Redesigning a nanobody against a Pedobacter immunity protein 35 domain

The target is an immunity protein 35 domain-containing protein from Pedobacter, possibly just one domain of it: MRQLDLVTEELEAYLNEKYKYVDDSLVVLSDDTIDRGQYWLFFYINRKYLETNDLSDIIVGNAPIIINKLTGEKHTTGTVYSIEYYMNEYEKKLMR

The starting binder is a 116-residue nanobody: QVQLVESGGGLVQPRGSLRLSCAASGFIDNIFIMSWYRQAPGKEREMVSTIFINSGRTNYSDSVKGRFTISRDNAKNTVYLHMNSLKPEDTAVYYCNALTYASVPWGQGTQVTVSS

Predicted structure:
Amino acid sequence: MRQLDLVTEELEAYLNEKYKYVDDSLVVLSDDTIDRGQYWLFFYINRKYLETNDLSDIIVGNAPIIINKLTGEKHTTGTVYSIEYYMNEYEKKLMR
Amino acid sequence: QVQLVESGGGLVQPRGSLRLSCAASGFIDNIFIMSWYRQAPGKEREMVSTIFINSGRTNYSDSVKGRFTISRDNAKNTVYLHMNSLKPEDTAVYYCNALTYASVPWGQGTQVTVSS
């Protein structure tokens, strides 16, 4: 069983490997993490917005990330449908 | 997508109170932060308060701490701004805003005027 604090740190590092903005970074909103039993759903946003509260600093496209508790596999949700849709589709895969 | 409808603005005396409402509809499950911003004439738009939808955590600008409270009614998908001890400096158009991971929708704004 993976530990939430370690998975959160690893996810943040993973997200920031791809995020190449000067003077900014991505932050996992750890207090908002949803535990669904077999997986976690993580929300994240950019640090600059959290610090400035300035609308010009807000990002989009930051779809929540599912992480399987046993395997550690990451699954990016999406922006087209509701988050409930993405969670339900993922849970169907877990039942197979 | 997400639509936001604001209400509750008006004219109020100094030290008075007012409650603003922001009702959300559409893909509301995609909202992870809701906020109030305000813009006074000749000034830049500034954050007033934010609420993180899942945790319920809140933040306030220094200018409103102790006087304003943001709250949420999940059953009605509505966020409130309870404004107490109002000052002339609080006069502004107040905007509700929602953060989704696809867009940043806004309400049309509601005028709050604190007269002397």
């Amino acid at each position: 069983m993976r530990q939430l604090d370690l998975v959160t740190e690893e996810l943040e590092a993973y997200l920031n490997e791809k995020y190449k903005y000067v003077d900014d970074s991505l932050v996992v909103l750890s207090d908002d993490t949803i535990d669904r039993g077999q997986y976690w759903l993580f929300f994240y946003i950019n640090r600059k917005y959290l610090e400035t509260n300035d609308l010009s600093d807000i990002i989009v496209g930051n779809a929540p990330i599912i992480i399987n508790k046993l395997t550690g596999e990451k699954h990016t949700t999406g922006t087209v449908y509701s988050i409930e849709y993405y969670m339900n589709e993922y849970e169907k895969k877990l039942m197979r | 997508q997400v639509q936001l409808v604001e209400s509750g603005g008006g004219l109020v005396q100094p030290r008075g109170s007012l409650r603003l409402s922001c009702a959300a509809s559409g893909f509301i499950d995609n909202i992870f932060i809701m906020s109030w911003y305000r813009q006074a004439p000749g000034k830049e738009r500034e954050m007033v308060s934010t609420i993180f939808i899942n945790s319920g955590r809140t933040n306030y600008s220094d200018s409103v701490k102790g006087r304003f409270t943001i709250s949420r009614d999940n059953a009605k998908n509505t966020v409130y701004l309870h404004m107490n001890s109002l000052k002339p400096e609080d006069t502004a158009v107040y905007y509700c805003n929602a953060l989704t991971y696809a867009s940043v929708p806004w309400g049309q704004g509601t005028q709050v005027t604190v007269s002397s």

Residues are numbered sequentially along each chain, not by an antibody scheme. All structures here, and all gains, losses and ties, are computational estimates rather than measurements.

The site combines hydrophobic surface with exposed backbone and acidic side chains. The binder's CDR1 lies against the target's L29, F43 and I45 and reaches I83 and E84. CDR2 faces the target's acidic pair, D31 and D32. CDR3 runs across the target's Y49, I58, G61 to P64 and T79, while the framework meets Y49, N53 and L55.

Changes are always in the binder. Each candidate is built on and compared with the baseline, the best design so far.

1. S55H+T100Y is predicted to weaken binding greatly. In CDR2, S55 sits against the target's D31 and hydrogen-bonds to D32, whereas T100 in CDR3 only grazes the target's N62. The candidate has no reliable docked model, so its contacts cannot be read. Either larger ring might crowd the interface, but the pair cannot be separated. The starting design remains the baseline.

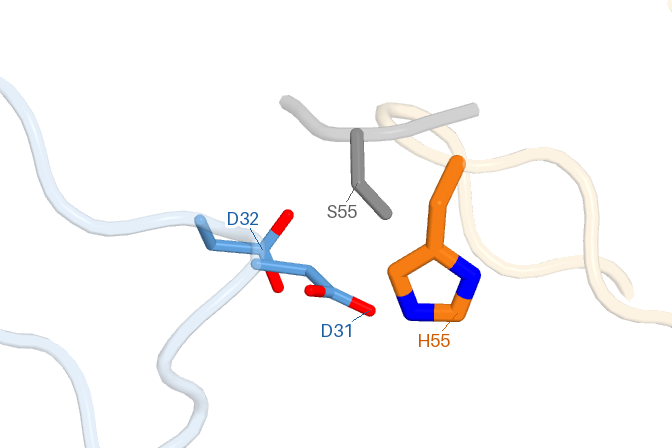
S55H beside the target's D31 and D32, with the old side chain in gray, the new one in orange and target residues in blue. Here and below, any dashes link polar atoms that lie close in one sampled model; the text follows the consensus of the predictions, so the two can differ.

2. With F32T+N54R, the modelled interaction gets much stronger. F32 in CDR1 packs against the target's L29, F43 and I45, and threonine gives up most of that contact. In CDR2, N54 simply rests on the target's D32, while arginine forms a salt bridge to it and also reaches F43. The binder's F52 loses its contacts with L29 and D32, and S55 loses a backbone hydrogen bond. Arginine plausibly suits an acid beside an aromatic ring, and the smaller T32 may make room for it, though neither change is tested alone. Both enter the baseline.

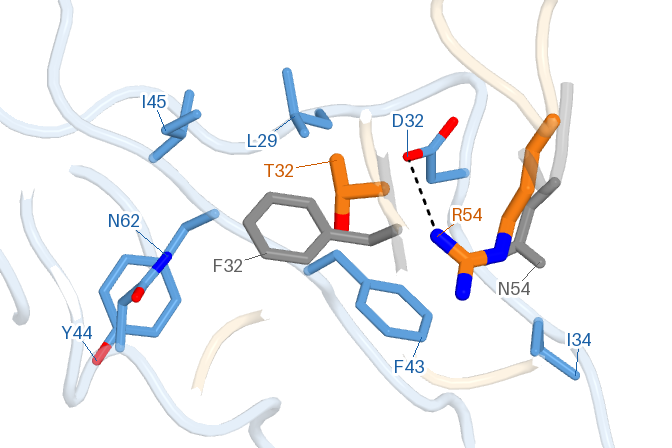
F32T+N54R among the target's L29, D32, I34, F43, Y44, I45 and N62.

3. T100N+A102G ranks far worse. In the baseline's CDR3, T100 brushes the target's V60 and A102 rests on T79. No dependable pose emerges for the candidate. Losing the alanine methyl and a branched threonine could loosen the loop, but that is conjecture, and both changes are dropped.

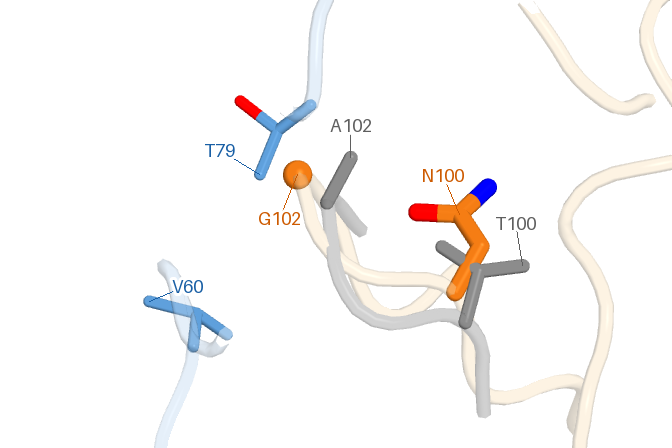
T100N+A102G with the target's V60 and T79.

4. Predicted affinity is much lower for R54Y+A102L. Tyrosine cannot reproduce R54's salt bridge to the target's D32, and leucine adds bulk where A102 meets the target's T79. The binder's placement becomes too uncertain to tell which matters more, and the baseline stands.

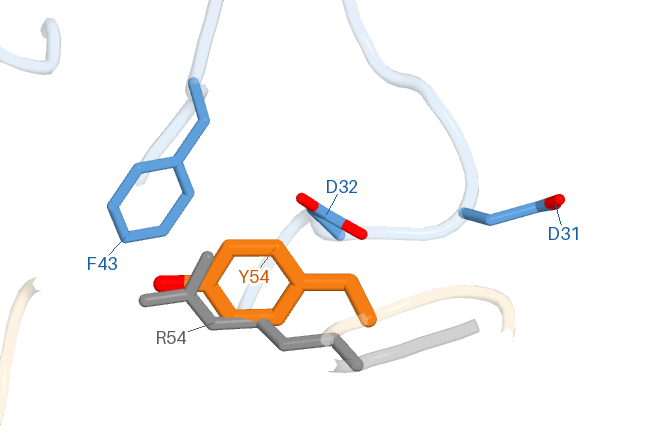
R54Y laid onto the earlier design's pose, with the target's D31, D32 and F43.

5. Y101A is computed to be favorable. The CDR3 tyrosine lies across the target's N62, A63, P64 and T79. Alanine keeps only T79 among these, but preserves the backbone-to-backbone hydrogen bond with the target's G61. CDR1 also readjusts, with the binder's D29 taking over from N30 against S82 and the backbone of I83. The ring is evidently dispensable in the model, and removing it may let the loops settle better. A101 is carried forward.

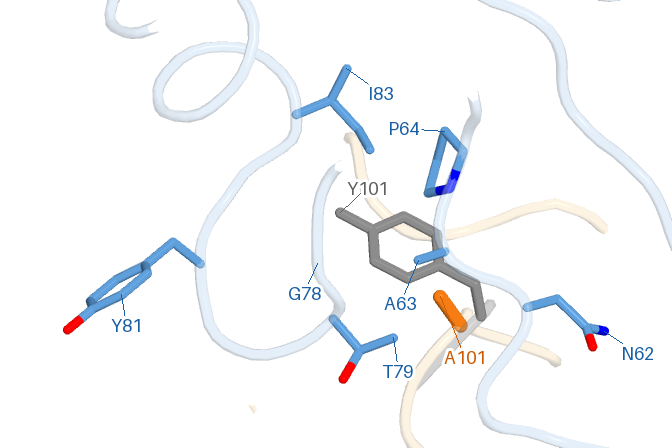
Y101A with the target's N62, A63, P64, G78, T79, Y81 and I83.

6. The modelled interaction gets weaker with F52R+T100S. In CDR2, F52 packs against the target's L50, whereas arginine turns to L29 and forms a salt bridge with D32. S100 skims the target's V60 just as threonine does. Since R54 already pairs with D32, another cation may be poor compensation for the lost hydrophobic contact, although the serine could also be responsible. Neither is kept.

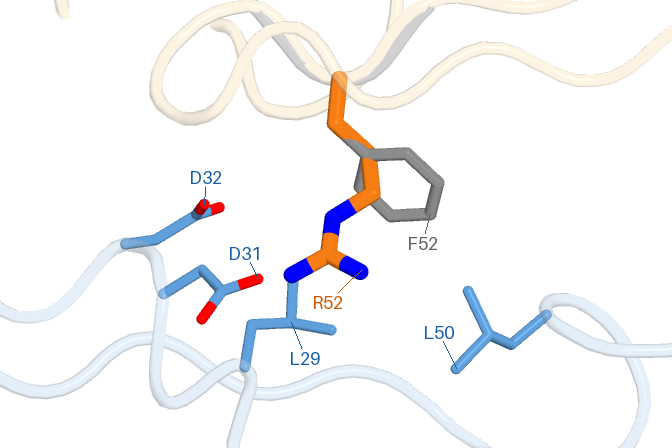
F52R with the target's L29, D31, D32 and L50.

7. N30S leaves predicted affinity essentially unchanged. The CDR1 asparagine hydrogen-bonds to the backbone of the target's Y81 and leans on I83, while serine makes only glancing contact with that stretch. These interactions seem to contribute little on balance. The baseline retains N30.

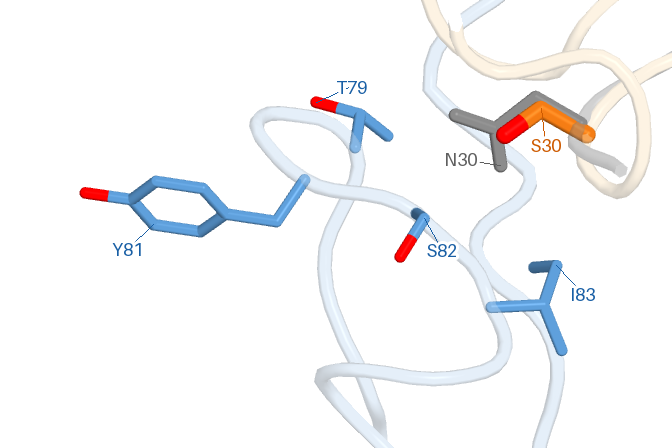
N30S beside the target's T79, Y81, S82 and I83.

8. N97S+T100L is computed to be strongly unfavorable. Both positions are in CDR3, at the margin of the interface. N97 is in faint contact with the target's L55, which serine loses, and L100 stays as lightly engaged with V60 as threonine. Elsewhere, the binder's F27 comes off the target's Y81, while N30 gains a hydrogen bond to the I83 backbone. These modest shifts hardly explain so large a drop, which may involve loop shape. The baseline is unchanged.

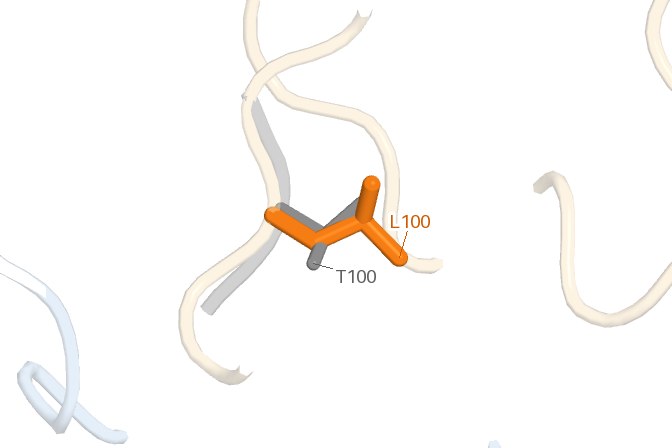
T100L, with no target residue close enough to be drawn.

9. For F27D+N30G, predicted affinity is far lower. F27 in CDR1 packs against the target's Y81 and S82, and aspartate makes no lasting contact. Glycine gives up N30's hydrogen bond to the Y81 backbone, and the binder's D29 loses its hold on S82 and the backbone of I83 and E84. Much of CDR1's grip is thus gone. The tolerance of N30S casts suspicion on losing the aromatic ring, but glycine could unsettle the loop in ways serine does not. Both changes are discarded.

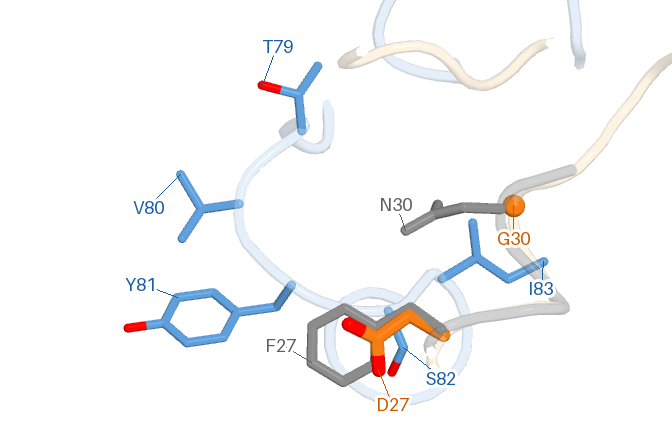
F27D+N30G along the target's T79, V80, Y81, S82 and I83.

10. A102P+V104E is predicted to weaken binding sharply. The CDR3 contacts persist, with proline on the target's T79 and glutamate on I58. The cost may lie in their chemistry: proline constrains the backbone, and glutamate puts a charge against a hydrophobic side chain. The baseline keeps A102 and V104.

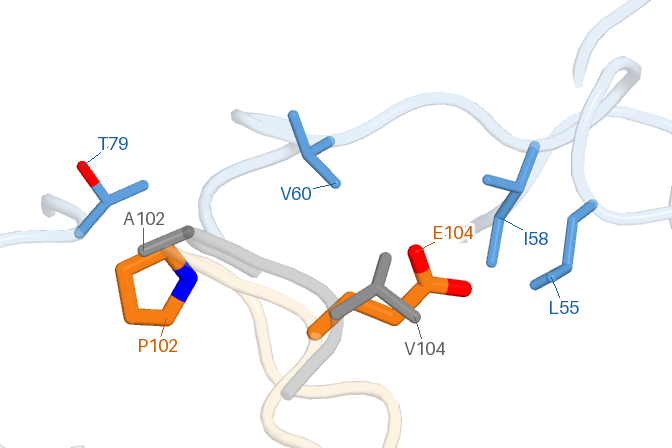
A102P+V104E with the target's L55, I58, V60 and T79.

11. A102W ranks worse. Tryptophan rests on the target's T79 as alanine does and finds no additional partner, although the binder's N30 gains a hydrogen bond to the I83 backbone. This isolated change suggests that the position has no use for so much bulk, and alanine stays.

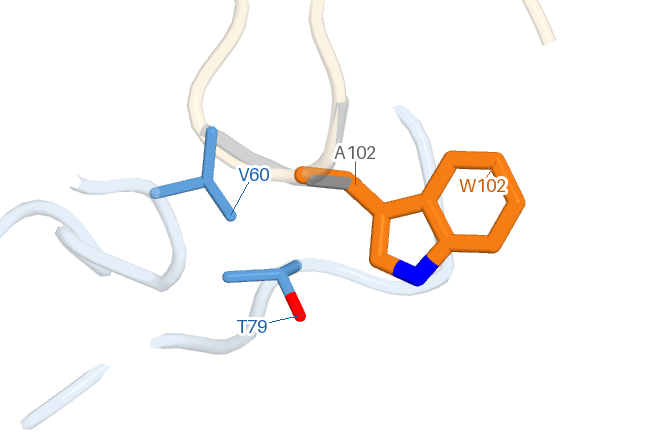
A102W beside the target's V60 and T79.

12. The modelled interaction gets much weaker with I33P+T50D. I33 in CDR1 lightly touches the target's I45 and Y49, and proline loses even that. At position 50 in CDR2, aspartate grazes the target's N53 as threonine does. Further away, the binder's R54 loses its salt bridge to D32 and picks up the target's I34, and A101 leaves T79. Despite added contacts from N30, the changes may be disturbing the support for the binding loops. Neither is adopted.

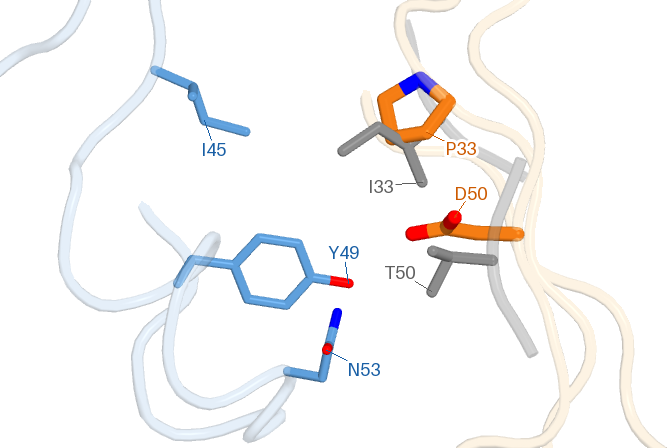
I33P+T50D with the target's I45, Y49 and N53.

13. V104T is computed to be about neutral. Threonine has nearly the shape of valine and maintains the CDR3 contact with the target's I58. A hydroxyl therefore appears tolerable here, but with no clear gain, valine remains.

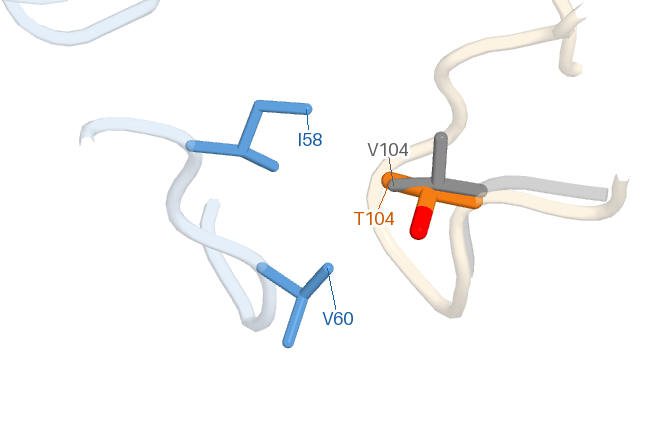
V104T beside the target's I58 and V60.

14. Predicted affinity is higher with D29R+M34I, both in CDR1. D29 hydrogen-bonds to the backbone of the target's I83 and E84, but holds its negative charge close to the E84 carboxylate. Arginine trades those bonds for a salt bridge with E84 and packs along both residues. The binder's N30 takes up S82 and the I83 backbone, while A101 slips off T79. Neither methionine nor isoleucine at 34 makes steady contact with the target. Turning repulsion into attraction is the likelier explanation, though an internal effect of M34I cannot be excluded. Both join the baseline.

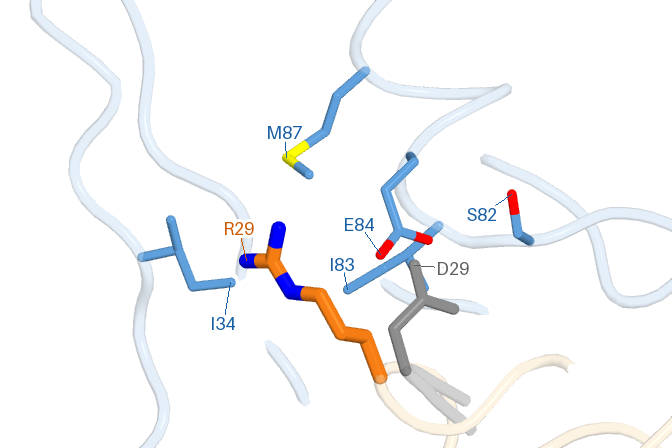
D29R with the target's I34, S82, I83, E84 and M87.

15. R54S+A102W ranks far worse. Serine has neither the charge nor the reach of R54 toward the target's D32 and F43, and tryptophan again replaces the alanine on T79. No trustworthy pose is found. A102W alone was less damaging on the previous baseline, which suggests that losing the arginine adds to the cost. The baseline holds.

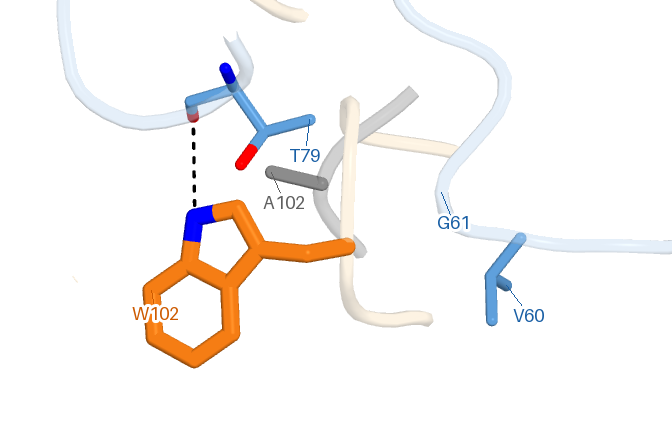
A102W with the target's V60, G61 and T79.

16. F27Q+R54I is computed to be highly unfavorable. Glutamine keeps F27's contact with the target's S82 but loses Y81. Isoleucine packs against the target's D32, I34 and F43, yet cannot form the salt bridge. The binder's T32, F52 and S55 gain contacts nearby, while R29 loses I83 and N30 loses its bond to the Y81 backbone. The extra packing apparently cannot offset the combined losses, and both changes are left behind.

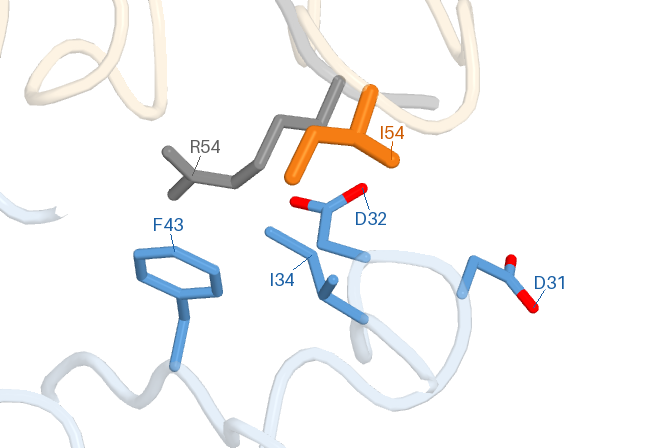
R54I with the target's D31, D32, I34 and F43.

The best design overall is candidate 14, carrying D29R+F32T+M34I+N54R+Y101A. It ranks far better than the start and has a confidently predicted interface: QVQLVESGGGLVQPRGSLRLSCAASGFIRNITIISWYRQAPGKEREMVSTIFIRSGRTNYSDSVKGRFTISRDNAKNTVYLHMNSLKPEDTAVYYCNALTAASVPWGQGTQVTVSS

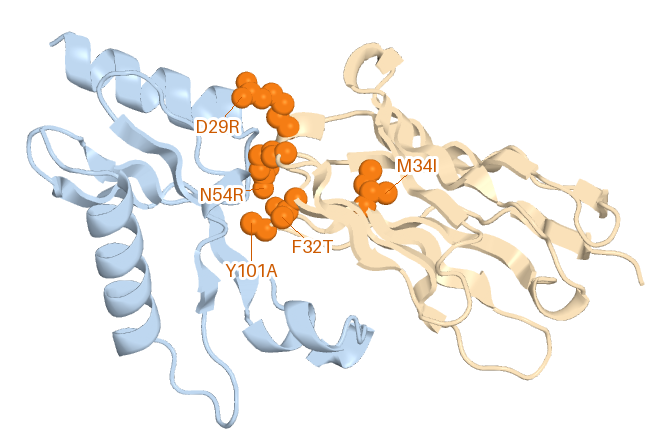
The final complex, with the target in pale blue, the binder in pale orange and side chains that differ from the start as orange spheres.

For this target, the predictions favor positive charge placed at two separate acids: binder R54 against the target's D32 and F43, and R29 against E84. They also favor keeping aromatic side chains at binder position 27, on the target's Y81 and S82, and at 52, on L50. All these preferences rest on paired changes, so individual contributions remain inferred.

In CDR3, the predictions favor alanine at 101, where the backbone bonds to the target's G61, and alanine at 102, against T79. Position 104 accepts a compact, uncharged valine or threonine against the target's I58, and in CDR1 position 30 accepts asparagine or serine. The binder's L99 covers the target's I45 and Y49, and framework residues Y37, M47 and W106 engage N53 and L55, though none of these is varied.

The predictions argue against replacing R54, restoring tyrosine at 101 or putting tryptophan at 102. More tentatively, they disfavor acids facing the target's E84 or I58, and new prolines or glycines in the loops. Lightly contacting positions also deserve caution, since every candidate that alters T100 ranks worse, always alongside another change.